Substitutions in a minibinder against a bacterial DUF1579 domain-containing protein

The target was a bacterial DUF1579 domain-containing protein: MPLPPDANAPSDFDFIIGDWLVKHKRLNARLAGCTEWTEFEGRTSTMKILGGFGNLEDNLLHFPEGAFRAAAMRSYCPTSGTWSIWWLDGRNPTALDTPVVGRFADHVGLFFADDFLDGQPIKVRFIWTARPGAHPRWEQAFSSDQGQTWETNWEMEFIPVGGGEG

The starting binder was: SVADFKLDVFLLSQAQELRAELVAEYGEDGNPARLAGLDRLMDELRRLIREFQATPEYRRAFLQ

All structures and binding outcomes described here were predicted by computer rather than measured.

(1) With L to R at position 41, predicted binding dropped relative to the starting binder, which remained the reference, meaning the best design so far. L41, in the binder's second helix, had rested against target R103, A105 and L110. The variant could not be placed reliably, possibly because arginine brought a positive charge to a partly nonpolar patch beside R103.

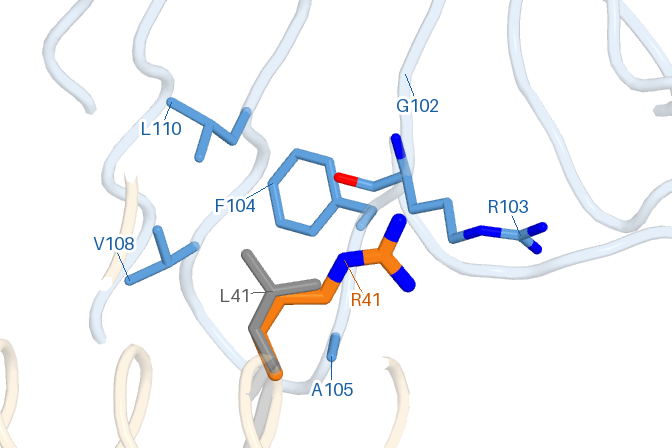
L to R at position 41, overlaid on the earlier pose near target R103, A105 and L110, with the old side chain gray, the new one orange and target residues blue. Throughout, dashed lines are the polar contacts of just the one model drawn; the text counts only contacts that most of the models share.

(2) When the binder acquired G to T at position 37, the modelled complex was less stable. G37, also in the second helix, had grazed target A105, H107 and V108. No dependable binding mode emerged, perhaps because the space was too tight for branched threonine.

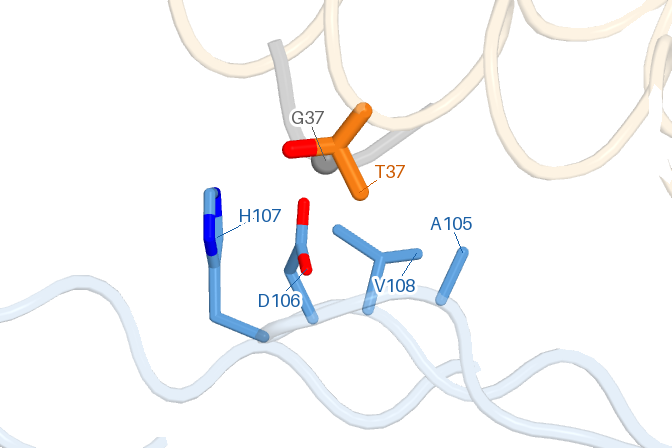
G to T at position 37, with target A105, D106, H107 and V108.

(3) The design with D to T at position 4, A to W at position 33 and L to W at position 41 was computed to be unfavorable for binding. Binder D4 had brushed target S80, A33 had met target R131, and L41 had covered the patch around target L110. The new contacts were uncertain. The tryptophans may have crowded the interface, but no substitution was tested alone.

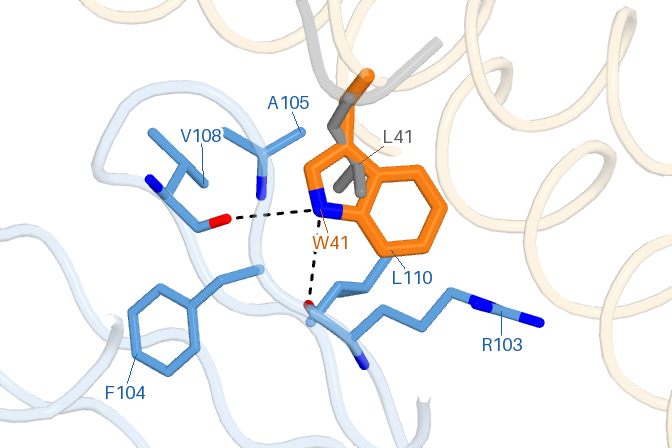
L to W at position 41, with target R103, A105 and L110.

(4) Once L to E at position 48 was made, binding was expected to be poorer. Binder L48 had leaned against target R103 from the second helix. Although glutamate can pair with arginine, the variant had no reliable placement, so the contacts left the loss unexplained.

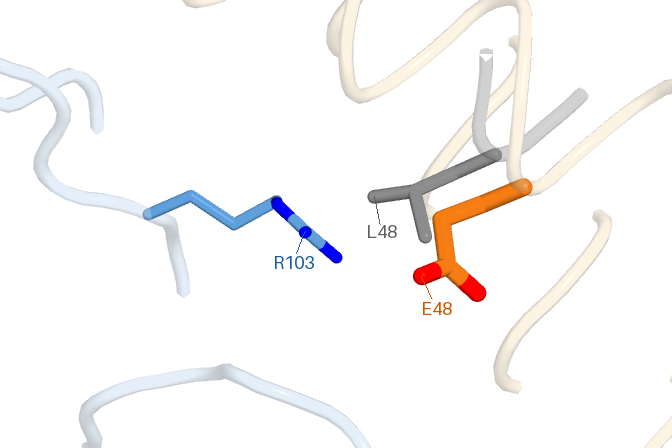
L to E at position 48, with target R103.

(5) Given G to S at position 37, predicted binding rose sharply. Where glycine had only skimmed the surface, binder S37 hydrogen-bonded to the backbone of target H107 and sat against V108. Serine probably supplied a well-placed hydroxyl without threonine's extra methyl group. Binder R34 also gained contact with target V108, while binder L48 eased away from target R103. This design became the reference.

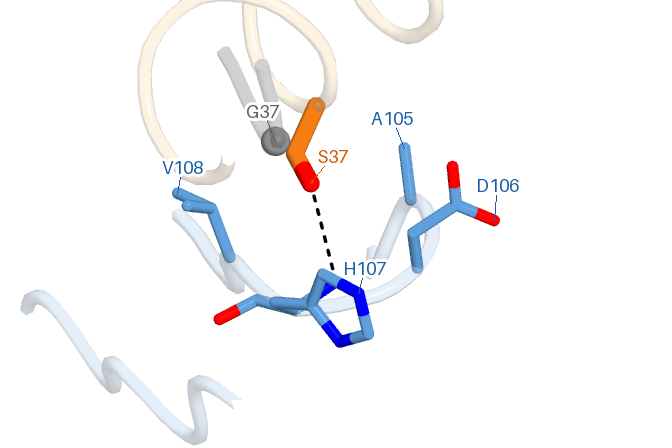
G to S at position 37, with target A105, H107 and V108.

(6) When the binder acquired F to V at position 10, R to H at position 34 and S to V at position 37, the modelled complex was much less stable. In the first helix, V10 kept contact with target F112 but lost K123. Binder H34 lacked arginine's hydrogen bond to target T129 and salt bridge to E139. Binder V37 lay against target H107 without serine's hydrogen bond. Any of these losses could have contributed.

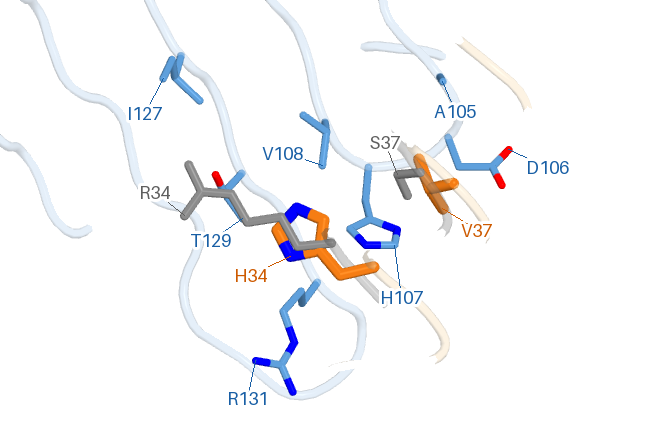
R to H at position 34 and S to V at position 37, with target H107, V108 and T129.

(7) The combination of L to F at position 11, S to A at position 37 and L to M at position 48 was computed to be strongly unfavorable for binding. In the reference, L11 had nestled among target R103, L110 and F112, S37 had bonded to the target backbone, and L48 had made only marginal contact. The variant's position was unresolved, and the three effects could not be separated.

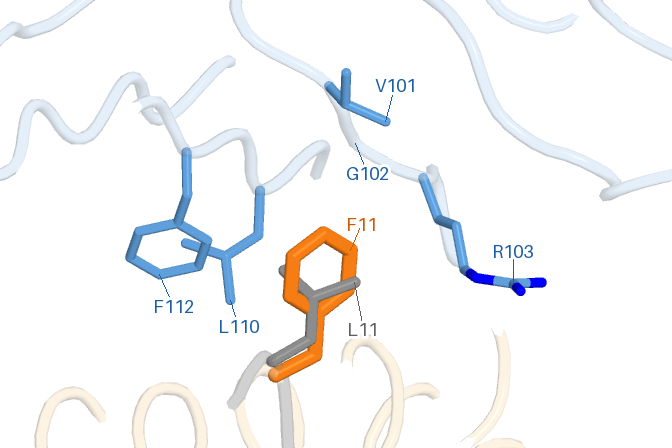
L to F at position 11, with target R103, L110 and F112.

(8) When S to A at position 37 was made alone, binding was expected to be much poorer, and again no trustworthy arrangement emerged. Alanine is serine without the hydroxyl, so the result supported a central role for the hydrogen bond to target H107. This substitution could have sufficed to explain the previous design's decline.

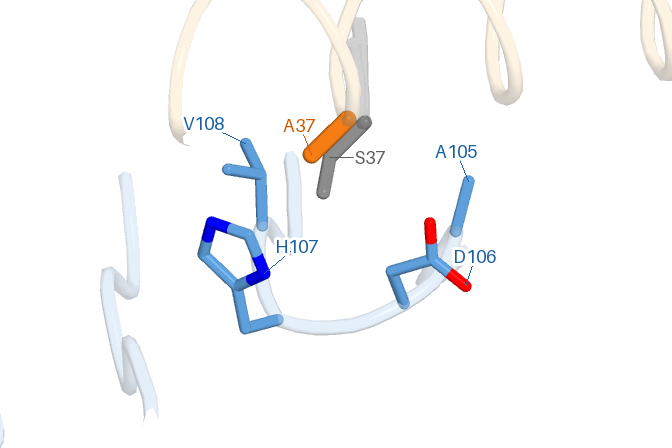
S to A at position 37, with target A105, H107 and V108.

(9) Given R to I at position 34, predicted binding rose sharply. This second-helix residue gave up its hydrogen bond to target T129 and salt bridge to E139, stayed against V108 and T129, and added contact with R131. A compact hydrophobic side chain apparently suited this surface better than a long, flexible, charged one. The design, carrying S37 and I34, became the reference.

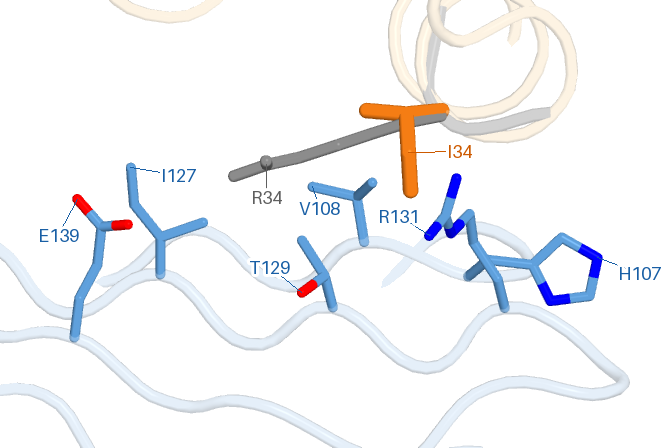
R to I at position 34, with target V108, T129, R131 and E139.

(10) When the binder acquired A to G at position 15, L to T at position 18 and L to I at position 41, the modelled complex was much less stable. Binder A15 had lightly touched target L110, L18 had met target I127, and L41 had covered target A105 and L110. The new contacts could not be assigned. Reduced nonpolar coverage and a weaker first helix were plausible causes, since glycine and threonine are poorer helix formers.

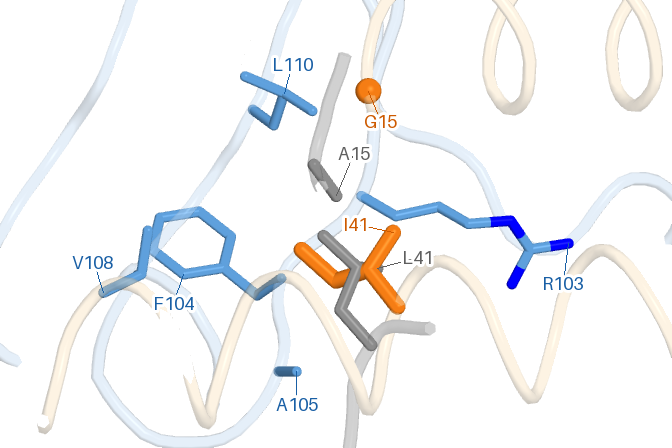
L to I at position 41 and A to G at position 15, with target A105, V108 and L110.

(11) The design with L to M at position 7, S to G at position 37 and L to F at position 38 was computed to be unfavorable for binding. Binder M7 retained contact with target V101, F38 engaged target V108 more fully, and L18 reached target L110 and R125. These gains apparently did not offset losing serine's hydrogen bond and the contact between binder I34 and target V108.

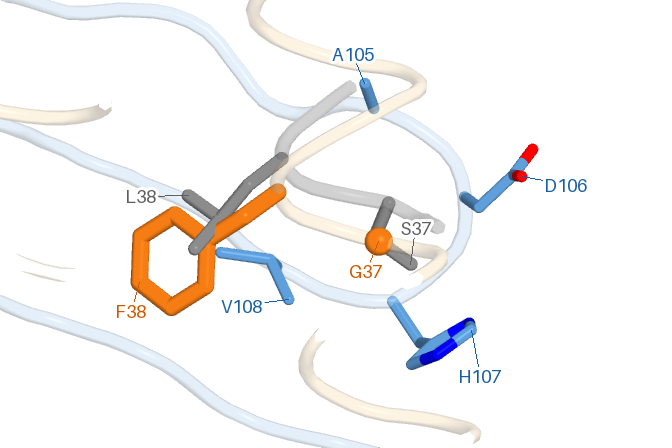
S to G at position 37 and L to F at position 38, with target H107 and V108.

(12) Once F to S at position 10, A to D at position 33 and R to H at position 40 were made, binding was expected to be much poorer. Binder S10 kept target F112 but lost K123 and G147, and binder Q14 exchanged its hydrogen bond to target G147 for one to R125. Binder D33 remained peripheral, while H40 held target D106 by a hydrogen bond instead of a salt bridge. Losing the phenyl ring was a plausible cause, though not isolated.

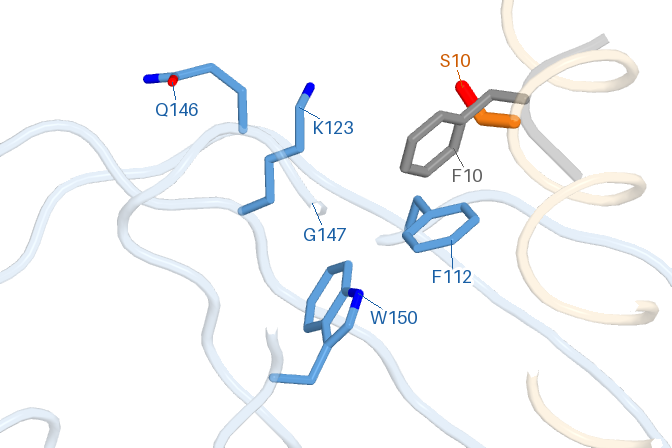
F to S at position 10, with target F112, K123 and G147.

(13) Given N to E at position 31, I to K at position 34 and S to G at position 37, predicted binding dropped steeply. E31, in the binder's loop, found no lasting partner. Binder K34 formed a salt bridge with target E139 but lost V108 and R131, and binder G37 lacked serine's hydrogen bond. New contacts, from the binder's A33 backbone to target H107 and from L38 to target V108, evidently did not compensate.

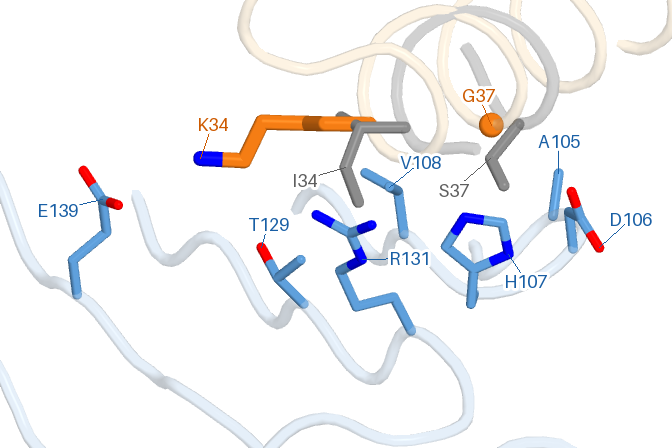
I to K at position 34 and S to G at position 37, with target H107, V108, T129 and E139.

(14) When the binder acquired E to K at position 17, N to E at position 31 and L to A at position 45, the modelled complex was more stable. With I34 and S37 present, binder E31 now formed a salt bridge with target R131. Binder K17 grazed target G147 and Q148, and A45 made no persistent contact. Binder L7, F10 and L18 gained contacts with target G102, W150 and L110, respectively. The salt bridge may have helped, but its share was unknown. All three substitutions passed into the new reference.

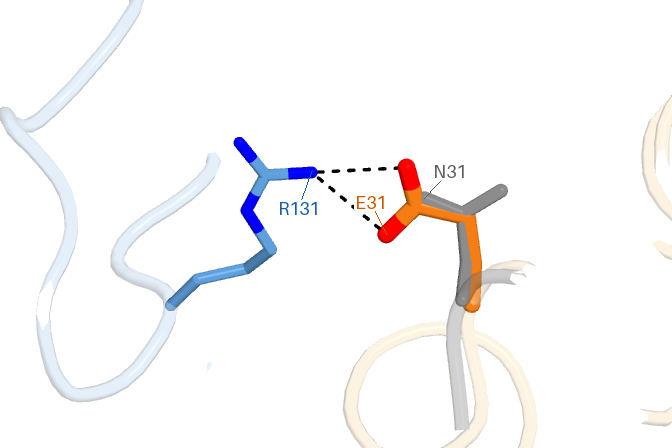
N to E at position 31, with target R131.

(15) The combination of L to D at position 11, I to M at position 34 and R to H at position 40 was computed to be strongly unfavorable for binding. Binder D11 formed a salt bridge with target R103 but left L110 and F112. Binder M34 kept isoleucine's partners, whereas H40 lost target D106 and lay against A105. Placing a charge at the hydrophobic center was a likely cost, although the other substitutions could have contributed.

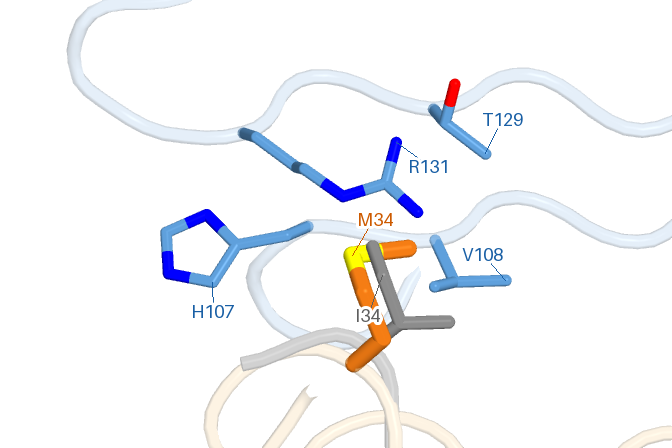
I to M at position 34, with target V108, T129 and R131.

(16) Once F to W at position 10, Q to S at position 14 and E to R at position 31 were made, binding was expected to be much poorer. Binder W10 gained target Q146 but lost W150. The shorter S14 lacked glutamine's hydrogen bonds to target W150 and the G147 backbone. Binder R31 put a like charge beside target R131 in place of the salt bridge. Lost hydrogen bonds and repulsion may have acted together.

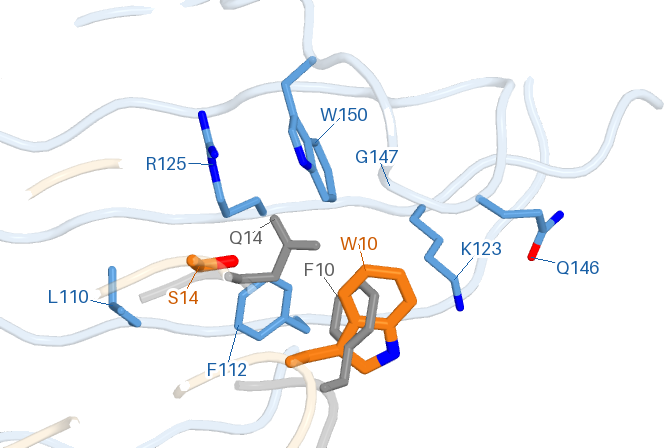
F to W at position 10 and Q to S at position 14, with target F112, G147 and W150.

(17) Given R to N at position 40, predicted binding stayed about level, and the reference was retained. Binder N40 replaced the salt bridge to target D106 with a hydrogen bond, suggesting that a neutral polar partner could serve at this second-helix position.

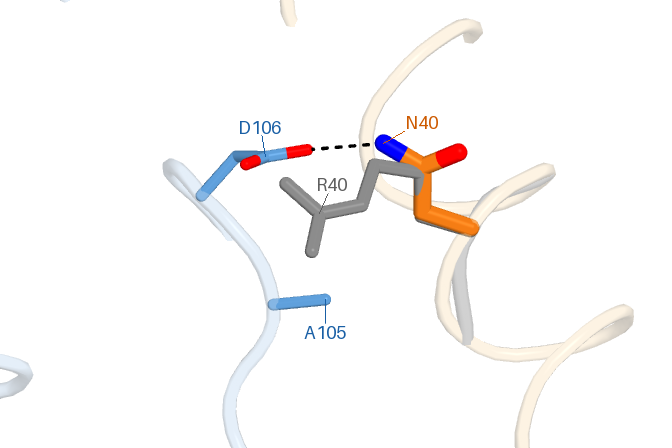
R to N at position 40, with target A105 and D106.

Design 14 was the best overall, with a confidently modelled interface and far better predicted binding than the start. It carried K17, E31, I34, S37 and A45: SVADFKLDVFLLSQAQKLRAELVAEYGEDGEPAILASLDRLMDEARRLIREFQATPEYRRAFLQ

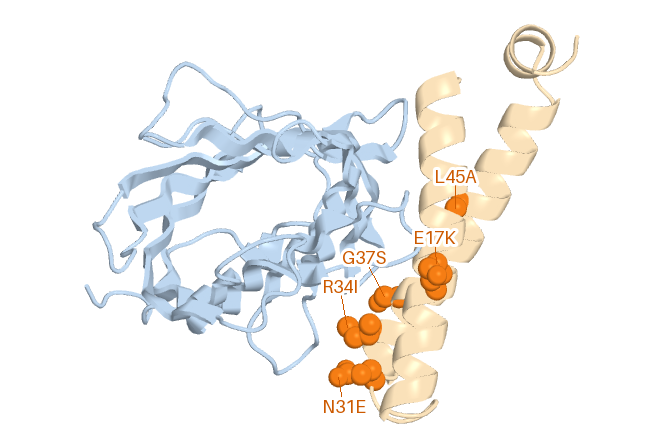
The final complex, with the target pale blue, the binder pale orange and side chains that differ from the start as orange spheres.

The predictions favored a binder that laid hydrophobic side chains across the target's strands: L7 at target V101, F10 and L11 around target F112, L18 at target I127, and L41 at target A105 and L110. The clearest preferences were serine at binder position 37, bonding to the target's H107 backbone, and isoleucine at position 34, over target V108, T129 and R131. Support for binder Q14 beside target G147 and W150, and for an acidic residue at position 31, came only from combined substitutions. Binder D8 paired with target R103 but was never varied, and position 40 accepted arginine or asparagine opposite target D106.

The predictions disfavored removing the hydroxyl or adding a branch at binder position 37, arginine at 41 and glutamate at 48. Less directly, they argued against shrinking F10 or Q14, or placing a positive charge at 31. Designs that traded nonpolar contact for a salt bridge at position 11 or 34 also had poorer predicted binding.